The binder covers a largely helical patch on a nitroreductase family protein from Kibdelosporangium sp. MJ126-NF4. Acidic side chains and arginines line this surface, beside a more hydrophobic stretch of strands and loops. The binder is an antibody Fv, and every structure and binding effect described here is computed, not measured.

Target sequence: MQRILHNATRGPSAGFSQGQAFLVLRGDDLARFWELDVDVAADPVRTAQVLVVPFAVKNAYLERYARPDKGLNGREPQFAAPYWYTDTGMAALLVLQTVVDEGLGALFFGLKVTGVDRFREAFGVPADHEPIGAIAIGHSDESKPVQDSDNDVERRGGVIHHGRW

Starting binder: VH: DVKLQESGGGSVKLGGSLKLSCVVSGFTFDLYGMSWVRQTPEKRLELVAVIRATGKNKYYPDNVKGRFTISRDNAENTLYLQMSSLKSEDTALYYCARPPSSNSDGQYWGQGTSVTVSS VL: DIQLTQSPASLAVSLGQRATISCRASQSVKGIIDYDLHWYQHKPGQPPKLLIKYADELLSGVPARFSGSGSGTDFTLNIHPVEEEDTATYYCQHKYYPYSTFGGGTKLEIK

Co-folded model of the target and the binder:
Amino acid sequence: MQRILHNATRGPSAGFSQGQAFLVLRGDDLARFWELDVDVAADPVRTAQVLVVPFAVKNAYLERYARPDKGLNGREPQFAAPYWYTDTGMAALLVLQTVVDEGLGALFFGLKVTGVDRFREAFGVPADHEPIGAIAIGHSDESKPVQDSDNDVERRGGVIHHGRW
Amino acid sequence: DVKLQESGGGSVKLGGSLKLSCVVSGFTFDLYGMSWVRQTPEKRLELVAVIRATGKNKYYPDNVKGRFTISRDNAENTLYLQMSSLKSEDTALYYCARPPSSNSDGQYWGQGTSVTVSS
Amino acid sequence: DIQLTQSPASLAVSLGQRATISCRASQSVKGIIDYDLHWYQHKPGQPPKLLIKYADELLSGVPARFSGSGSGTDFTLNIHPVEEEDTATYYCQHKYYPYSTFGGGTKLEIK
Repeated sequence: MQRILHNATRGPSAGFSQGQAFLVLRGDDLARFWELDVDVAADPVRTAQVLVVPFAVKNAYLERYARPDKGLNGREPQFAAPYWYTDTGMAALLVLQTVVDEGLGALFFGLKVTGVDRFREAFGVPADHEPIGAIAIGHSDESKPVQDSDNDVERRGGVIHHGRW
Repeated sequence: DVKLQESGGGSVKLGGSLKLSCVVSGFTFDLYGMSWVRQTPEKRLELVAVIRATGKNKYYPDNVKGRFTISRDNAENTLYLQMSSLKSEDTALYYCARPPSSNSDGQYWGQGTSVTVSS
Repeated sequence: DIQLTQSPASLAVSLGQRATISCRASQSVKGIIDYDLHWYQHKPGQPPKLLIKYADELLSGVPARFSGSGSGTDFTLNIHPVEEEDTATYYCQHKYYPYSTFGGGTKLEIK
């Protein structure tokens, strides 16, 4: 468990380690999360024994770049992409990969938009911390996906482009 | 203070029906799942039913599935257990229970309501 | 799915001596972090009271004479020294969200 959390904090956002945060829920804390009904997970996912919730912290990025030349006059810095989500997503992927490397099962799932404020209230999460989803961790047989044949529509060709579109 | 008060127990004949209630206070009811647990005359403790905070997900062990229905009214802070097709093995003291708030806390129980199934 | 077998079914212990209660699971209750095995005390006319979480973690307000140990499938509740107020039925519990199961109970009496 400690290796998983260690790797999550040392992800690609090295210069912005203040821009990610994680909540780890187990035991009765995790049971309470399930009771809030803020997840969109399937029932087998709720047998997981640990949940890791990665948070994007936009304000950490804004504070770091707020006045690079003192000439912004209080204007918000502009970014080419919402890097607080991108970096947090890469950290979440490190968690998923490390869990599998430890011989455990992992699944990333979304939260209901209408449930995020209830989740923050229940666990004391700051208002400027935005969960991007949650990672359920358990024994590998508890996390195995249902084998259905109905995913062919999602696998279209032409998604890799060489040299030009 | 967390308070759980069961009611609705009593004597009922084989095959009969009974509805238990549990009125709660001292916490935000719609943020917690709830359960019913019973103690048999042989002093065994058995989970009877579980319901999530919104009332949409319900779980039953096989020995009561199809005969018992857990439900809740979040506006009235009340948990219910509808029991049907009652058998002699359903004779027990029925507890309303709320799960712990955290890993450093215990489960909360009411005082129980007694159900006796007689022939 | 997991059955918990407690032994003995009843136990009589002299005041000040040690009471030892066993709980055996039909399969391992080891999670990825903790053992999902807990101990309750139930006195007549009172709701069950949680004593120990996760095999060995004593709840706040529970006297230090209570202790838990064990791993895998075999777990033990110890009470030393036994006091008159410890007369009760003791249960082990395994939790597997959203379900839980209890052992058959052990009645402790003071000689």

Heavy- and light-chain residues carry the prefixes H: and L:, and target residues have none. Numbering runs sequentially along each chain. The starting binder is the current lead until a mutant displaces it.

The first mutant, L:Y97H in CDR-L3, has lower predicted target engagement than the current lead. The tyrosine lies against A31, W34, E35 and R46 and hydrogen-bonds to E35. The smaller histidine probably cannot cover the same surface, though the mutant yields no reliable pose to check.

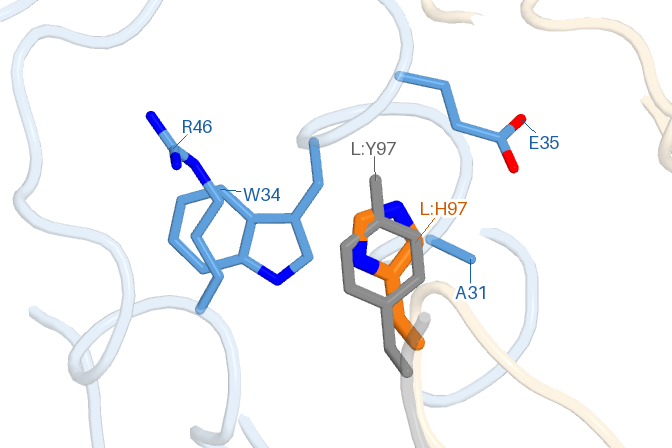
L:Y97H beside A31, W34, E35 and R46, with the old side chain gray, the new one orange and target residues blue. Throughout, dashed lines are the polar contacts of just the one model drawn; only those that persist from model to model count as bonds in the text.

The H:S102D form, altered in CDR-H3, is predicted to perform far worse than the current lead. The serine only grazes D28 and D29, and the mutant cannot be placed with confidence. In this arrangement, the new carboxylate may be repelled by those two aspartates.

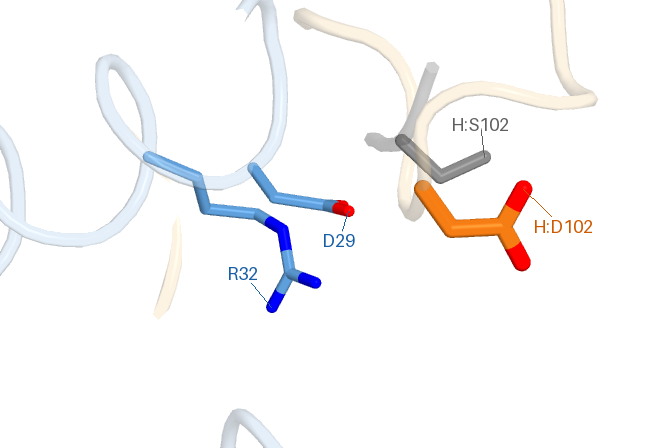
H:S102D with target residues D29 and R32.

Adding H:P100L, in the same loop, is expected to make binding much weaker. The proline rests against D28, while the leucine mutant has no dependable pose. Leucine adds bulk and frees the backbone, and this fit of the loop may tolerate neither.

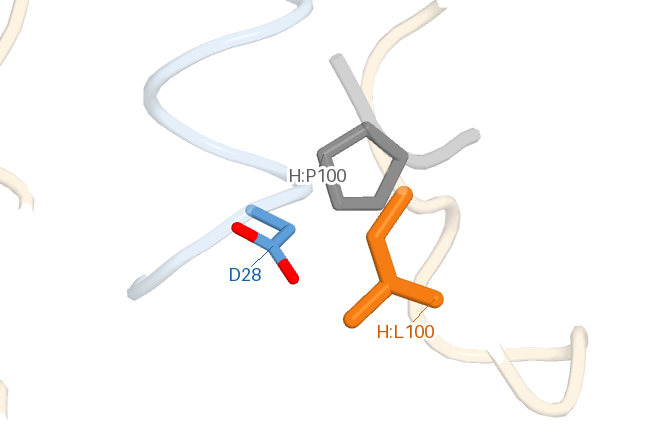
H:P100L with target residue D28.

Predicted affinity after H:N103Y is sharply reduced. This CDR-H3 asparagine hydrogen-bonds to the backbone of R26, D28 and D29, and to the D29 side chain. A bulky ring is unlikely to reproduce the compact amide's network, and no convincing complex emerges.

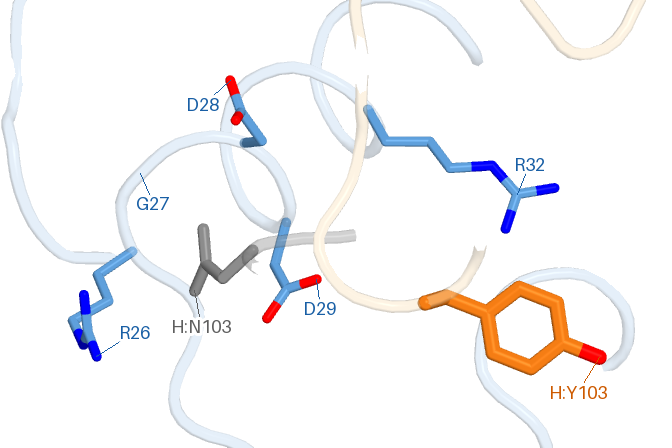
H:N103Y laid onto the earlier pose, with R26, G27, D28, D29 and R32.

On this prediction, H:R52H in CDR-H2 would make binding weaker. The arginine forms salt bridges with D37 and D39, hydrogen-bonds to the W34 backbone and leans on E35, although it also sits near the positive R46. Histidine, shorter and mostly neutral, probably forfeits those bridges without compensation; its placement is uncertain.

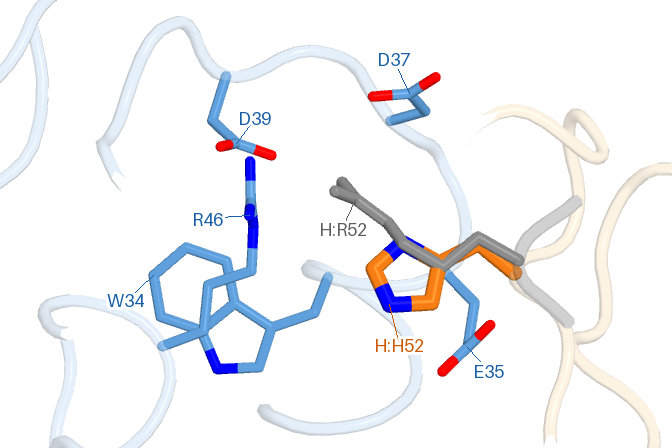
H:R52H laid onto the earlier pose, with W34, E35, D37, D39 and R46.

The binder bearing H:R52G is predicted to outperform the current lead, and replaces it. Glycine scarcely reaches E35, and the whole pose shifts. H:L31 leaves L36 for A122 and gains a backbone hydrogen bond to R32, while H:Y32 loses its hydrogen bond to R32. The backbone of H:T54 takes over from that of H:A53 in bonding to E35. Removing the side chain may allow a resettling that histidine's ring obstructs.

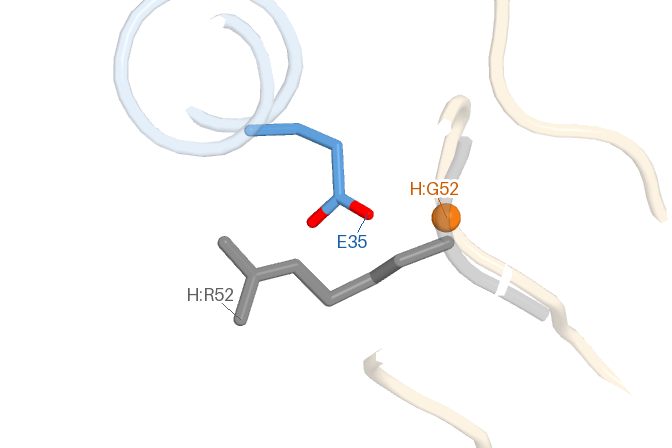
H:R52G with E35, the old binder laid onto the new pose.

With H:R52G carried forward, H:P99Y in CDR-H3 reduces modelled engagement. Proline sits against D28, whereas tyrosine merely brushes A31. H:Y32 regains its bond to R32, and H:P100 and L:I33 pick up packing, but H:T54 loses its hydrogen bonds to E35 and L:I32 leaves H139. The losses apparently outweigh the gains.

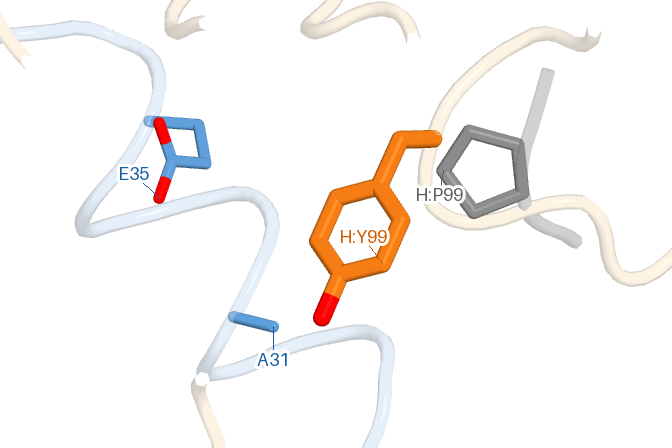
H:P99Y with A31 and E35, the old binder laid onto the new pose.

Against the target, the H:Y32Q form is computed to perform far worse than the current lead. Either side chain at this CDR-H1 position contacts R32, but with glutamine the neighbouring H:L31 loses its backbone hydrogen bond to that arginine. An aromatic ring, a good partner for guanidinium, may hold the loop in register.

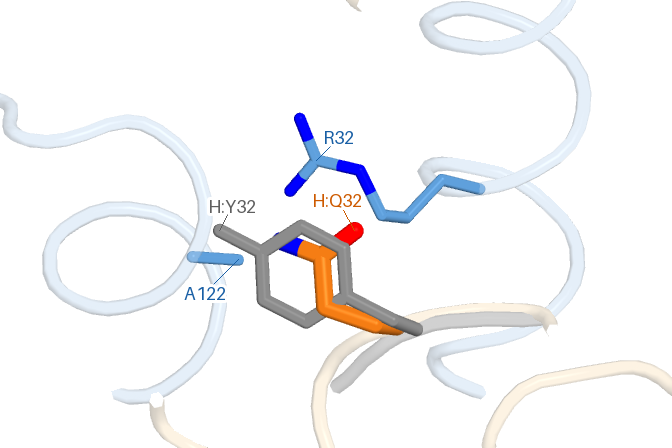
H:Y32Q with target residues R32 and A122.

Adding H:N103S is expected to weaken binding. In the shifted pose, the asparagine only skims F123, and serine makes no lasting contact with the target. So small a change in contacts does not explain the result.

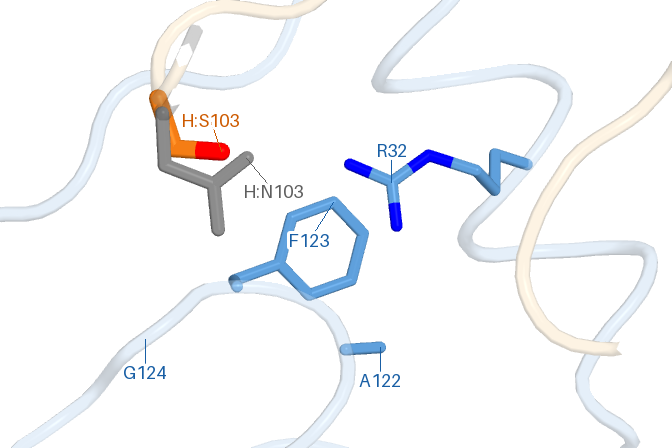
H:N103S with target residues R32, A122, F123 and G124.

Predicted affinity after H:S102D, now on the H:R52G background, is improved, and this mutant becomes the current lead. Here serine hydrogen-bonds to D29 through both backbone and side chain. Aspartate keeps the backbone bond and settles against R26 in a salt bridge, while H:S101 gains a hydrogen bond to D29. These gains seem to outweigh the like charge of D29 and the loss of L:K95 packing against D28. The same mutation fared far worse in the starting binder, which suggests that the shifted pose brings R26 within reach.

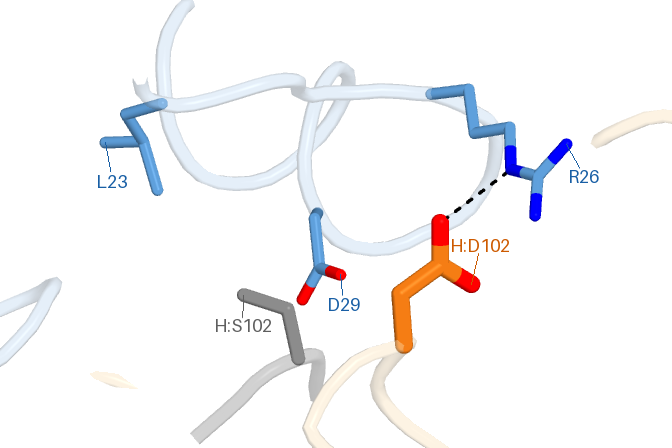
H:S102D with target residues L23, R26 and D29.

Made on H:R52G + H:S102D, H:P99Y is predicted to make binding much weaker. The proline still lies against D28, and the mutant finds no trustworthy pose. A large ring on a freer backbone plausibly disturbs the loop that now engages R26 and D29.

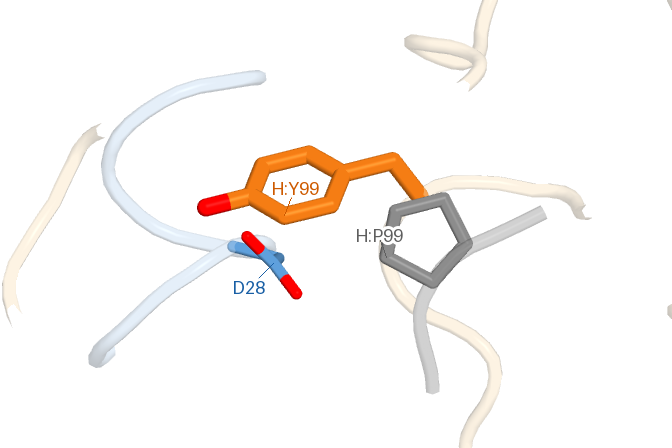
H:P99Y laid onto the earlier pose, with D28.

The binder bearing H:N57R in CDR-H2 is predicted to perform like the current lead, and the mutation is not kept. Asparagine hydrogen-bonds to E35; arginine gives that up and approaches the positive R46. H:L31 also loses its backbone bond to R32, while L:K95 regains packing against D28. These mostly unfavourable changes do not readily explain the even outcome.

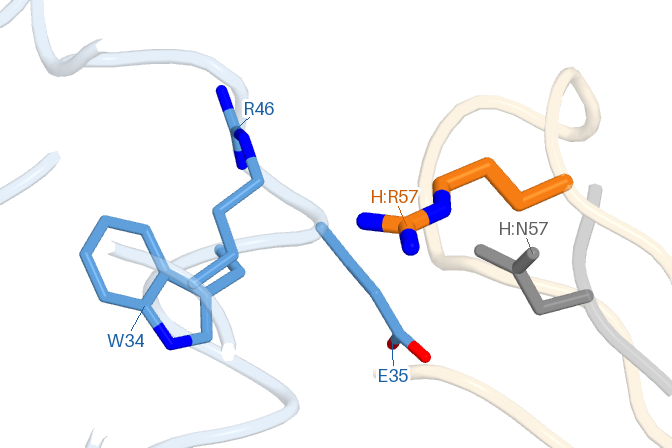
H:N57R with target residues W34, E35 and R46.

The computed effect of L:D36Y in CDR-L1 is improved engagement, so it joins the current lead. Aspartate has no stable contact with the target, whereas tyrosine both lies against Q49 and hydrogen-bonds to it. Nearby, L:I32 gains contact with I137 as L:I33 loses V50. The longer side chain probably spans a gap, offering the glutamine both a flat ring and a hydroxyl.

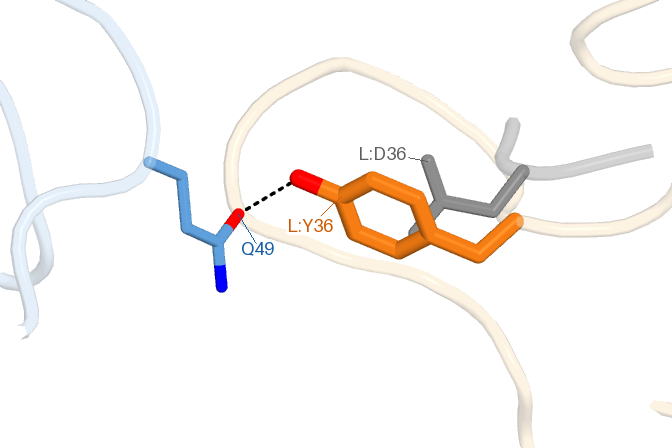
L:D36Y with target residue Q49.

On this new background, the H:P99Y form is modelled to perform worse than the current lead. Tyrosine now hydrogen-bonds to D28 in place of proline's packing, and H:P100, L:I32 and L:Y97 gain contacts. However, H:T54 again loses its bonds to E35, and H:S101 loses its bond to D29. A new local hydrogen bond appears not to repay the disruption elsewhere.

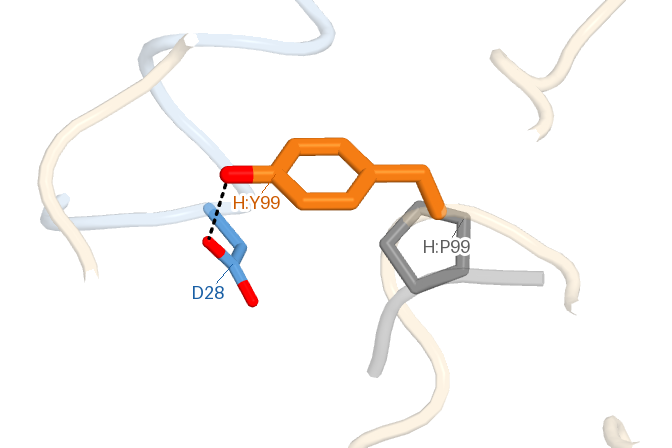
H:P99Y with D28, the old binder laid onto the new pose.

Adding H:P100L to the current lead is expected to leave binding about the same, and proline stays. Both residues make only glancing contact with D28 and D29. The contrast with the large penalty in the starting binder may arise because this position no longer presses against D28.

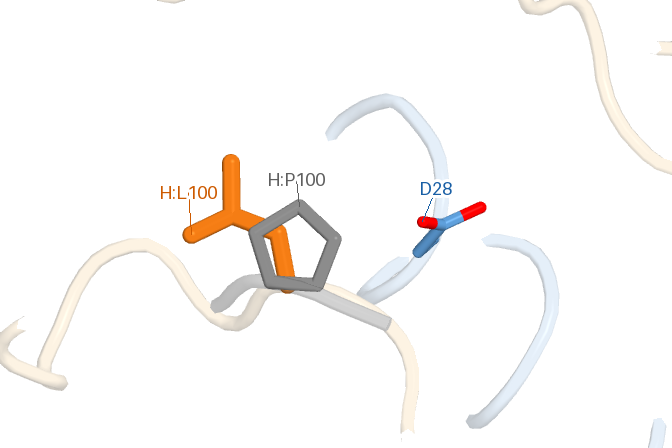
H:P100L with target residue D28.

The best design overall is H:R52G + H:S102D + L:D36Y. It is predicted to bind far better than the starting binder, with moderate confidence in the modelled interface.

Final binder: VH: DVKLQESGGGSVKLGGSLKLSCVVSGFTFDLYGMSWVRQTPEKRLELVAVIGATGKNKYYPDNVKGRFTISRDNAENTLYLQMSSLKSEDTALYYCARPPSDNSDGQYWGQGTSVTVSS VL: DIQLTQSPASLAVSLGQRATISCRASQSVKGIIDYYLHWYQHKPGQPPKLLIKYADELLSGVPARFSGSGSGTDFTLNIHPVEEEDTATYYCQHKYYPYSTFGGGTKLEIK

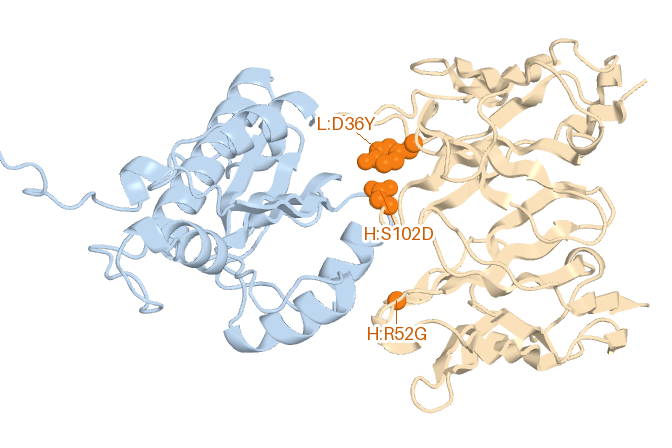
The whole final complex, with the target pale blue, the binder pale orange and the side chains that differ from the start as orange spheres.

For this target, the predictions favour a binder that meets R26 with acidic side chains, at H:D102, L:D34 and L:E57, and D28 with the positive L:K95. Along the helical patch, they favour proline at H:99 against D28 and an aromatic ring at H:32 against R32. Beside these, the hydrophobic H:L31 covers L36, E121 and A122, and small hydroxyl side chains at H:101 and H:54 bond to D29 and E35 respectively. Glycine at H:52 appears to permit this arrangement, and aspartate at H:102 is favoured only in its company. Over the strands, the preferred design sets the hydrophobic L:I32 against Q49, I137, G138 and neighbouring loop residues, with a tyrosine at L:36 reaching Q49.

The predictions disfavour tyrosine at H:99 in every background tried, glutamine at H:32, and replacing H:N103 with tyrosine or serine. In the starting binder they also disfavour histidine at H:52 or L:97. Arginine at H:57 and leucine at H:100 bring no predicted gain. Because a change of pose can give a side chain new partners, mutations rejected before a shift are worth trying again after it.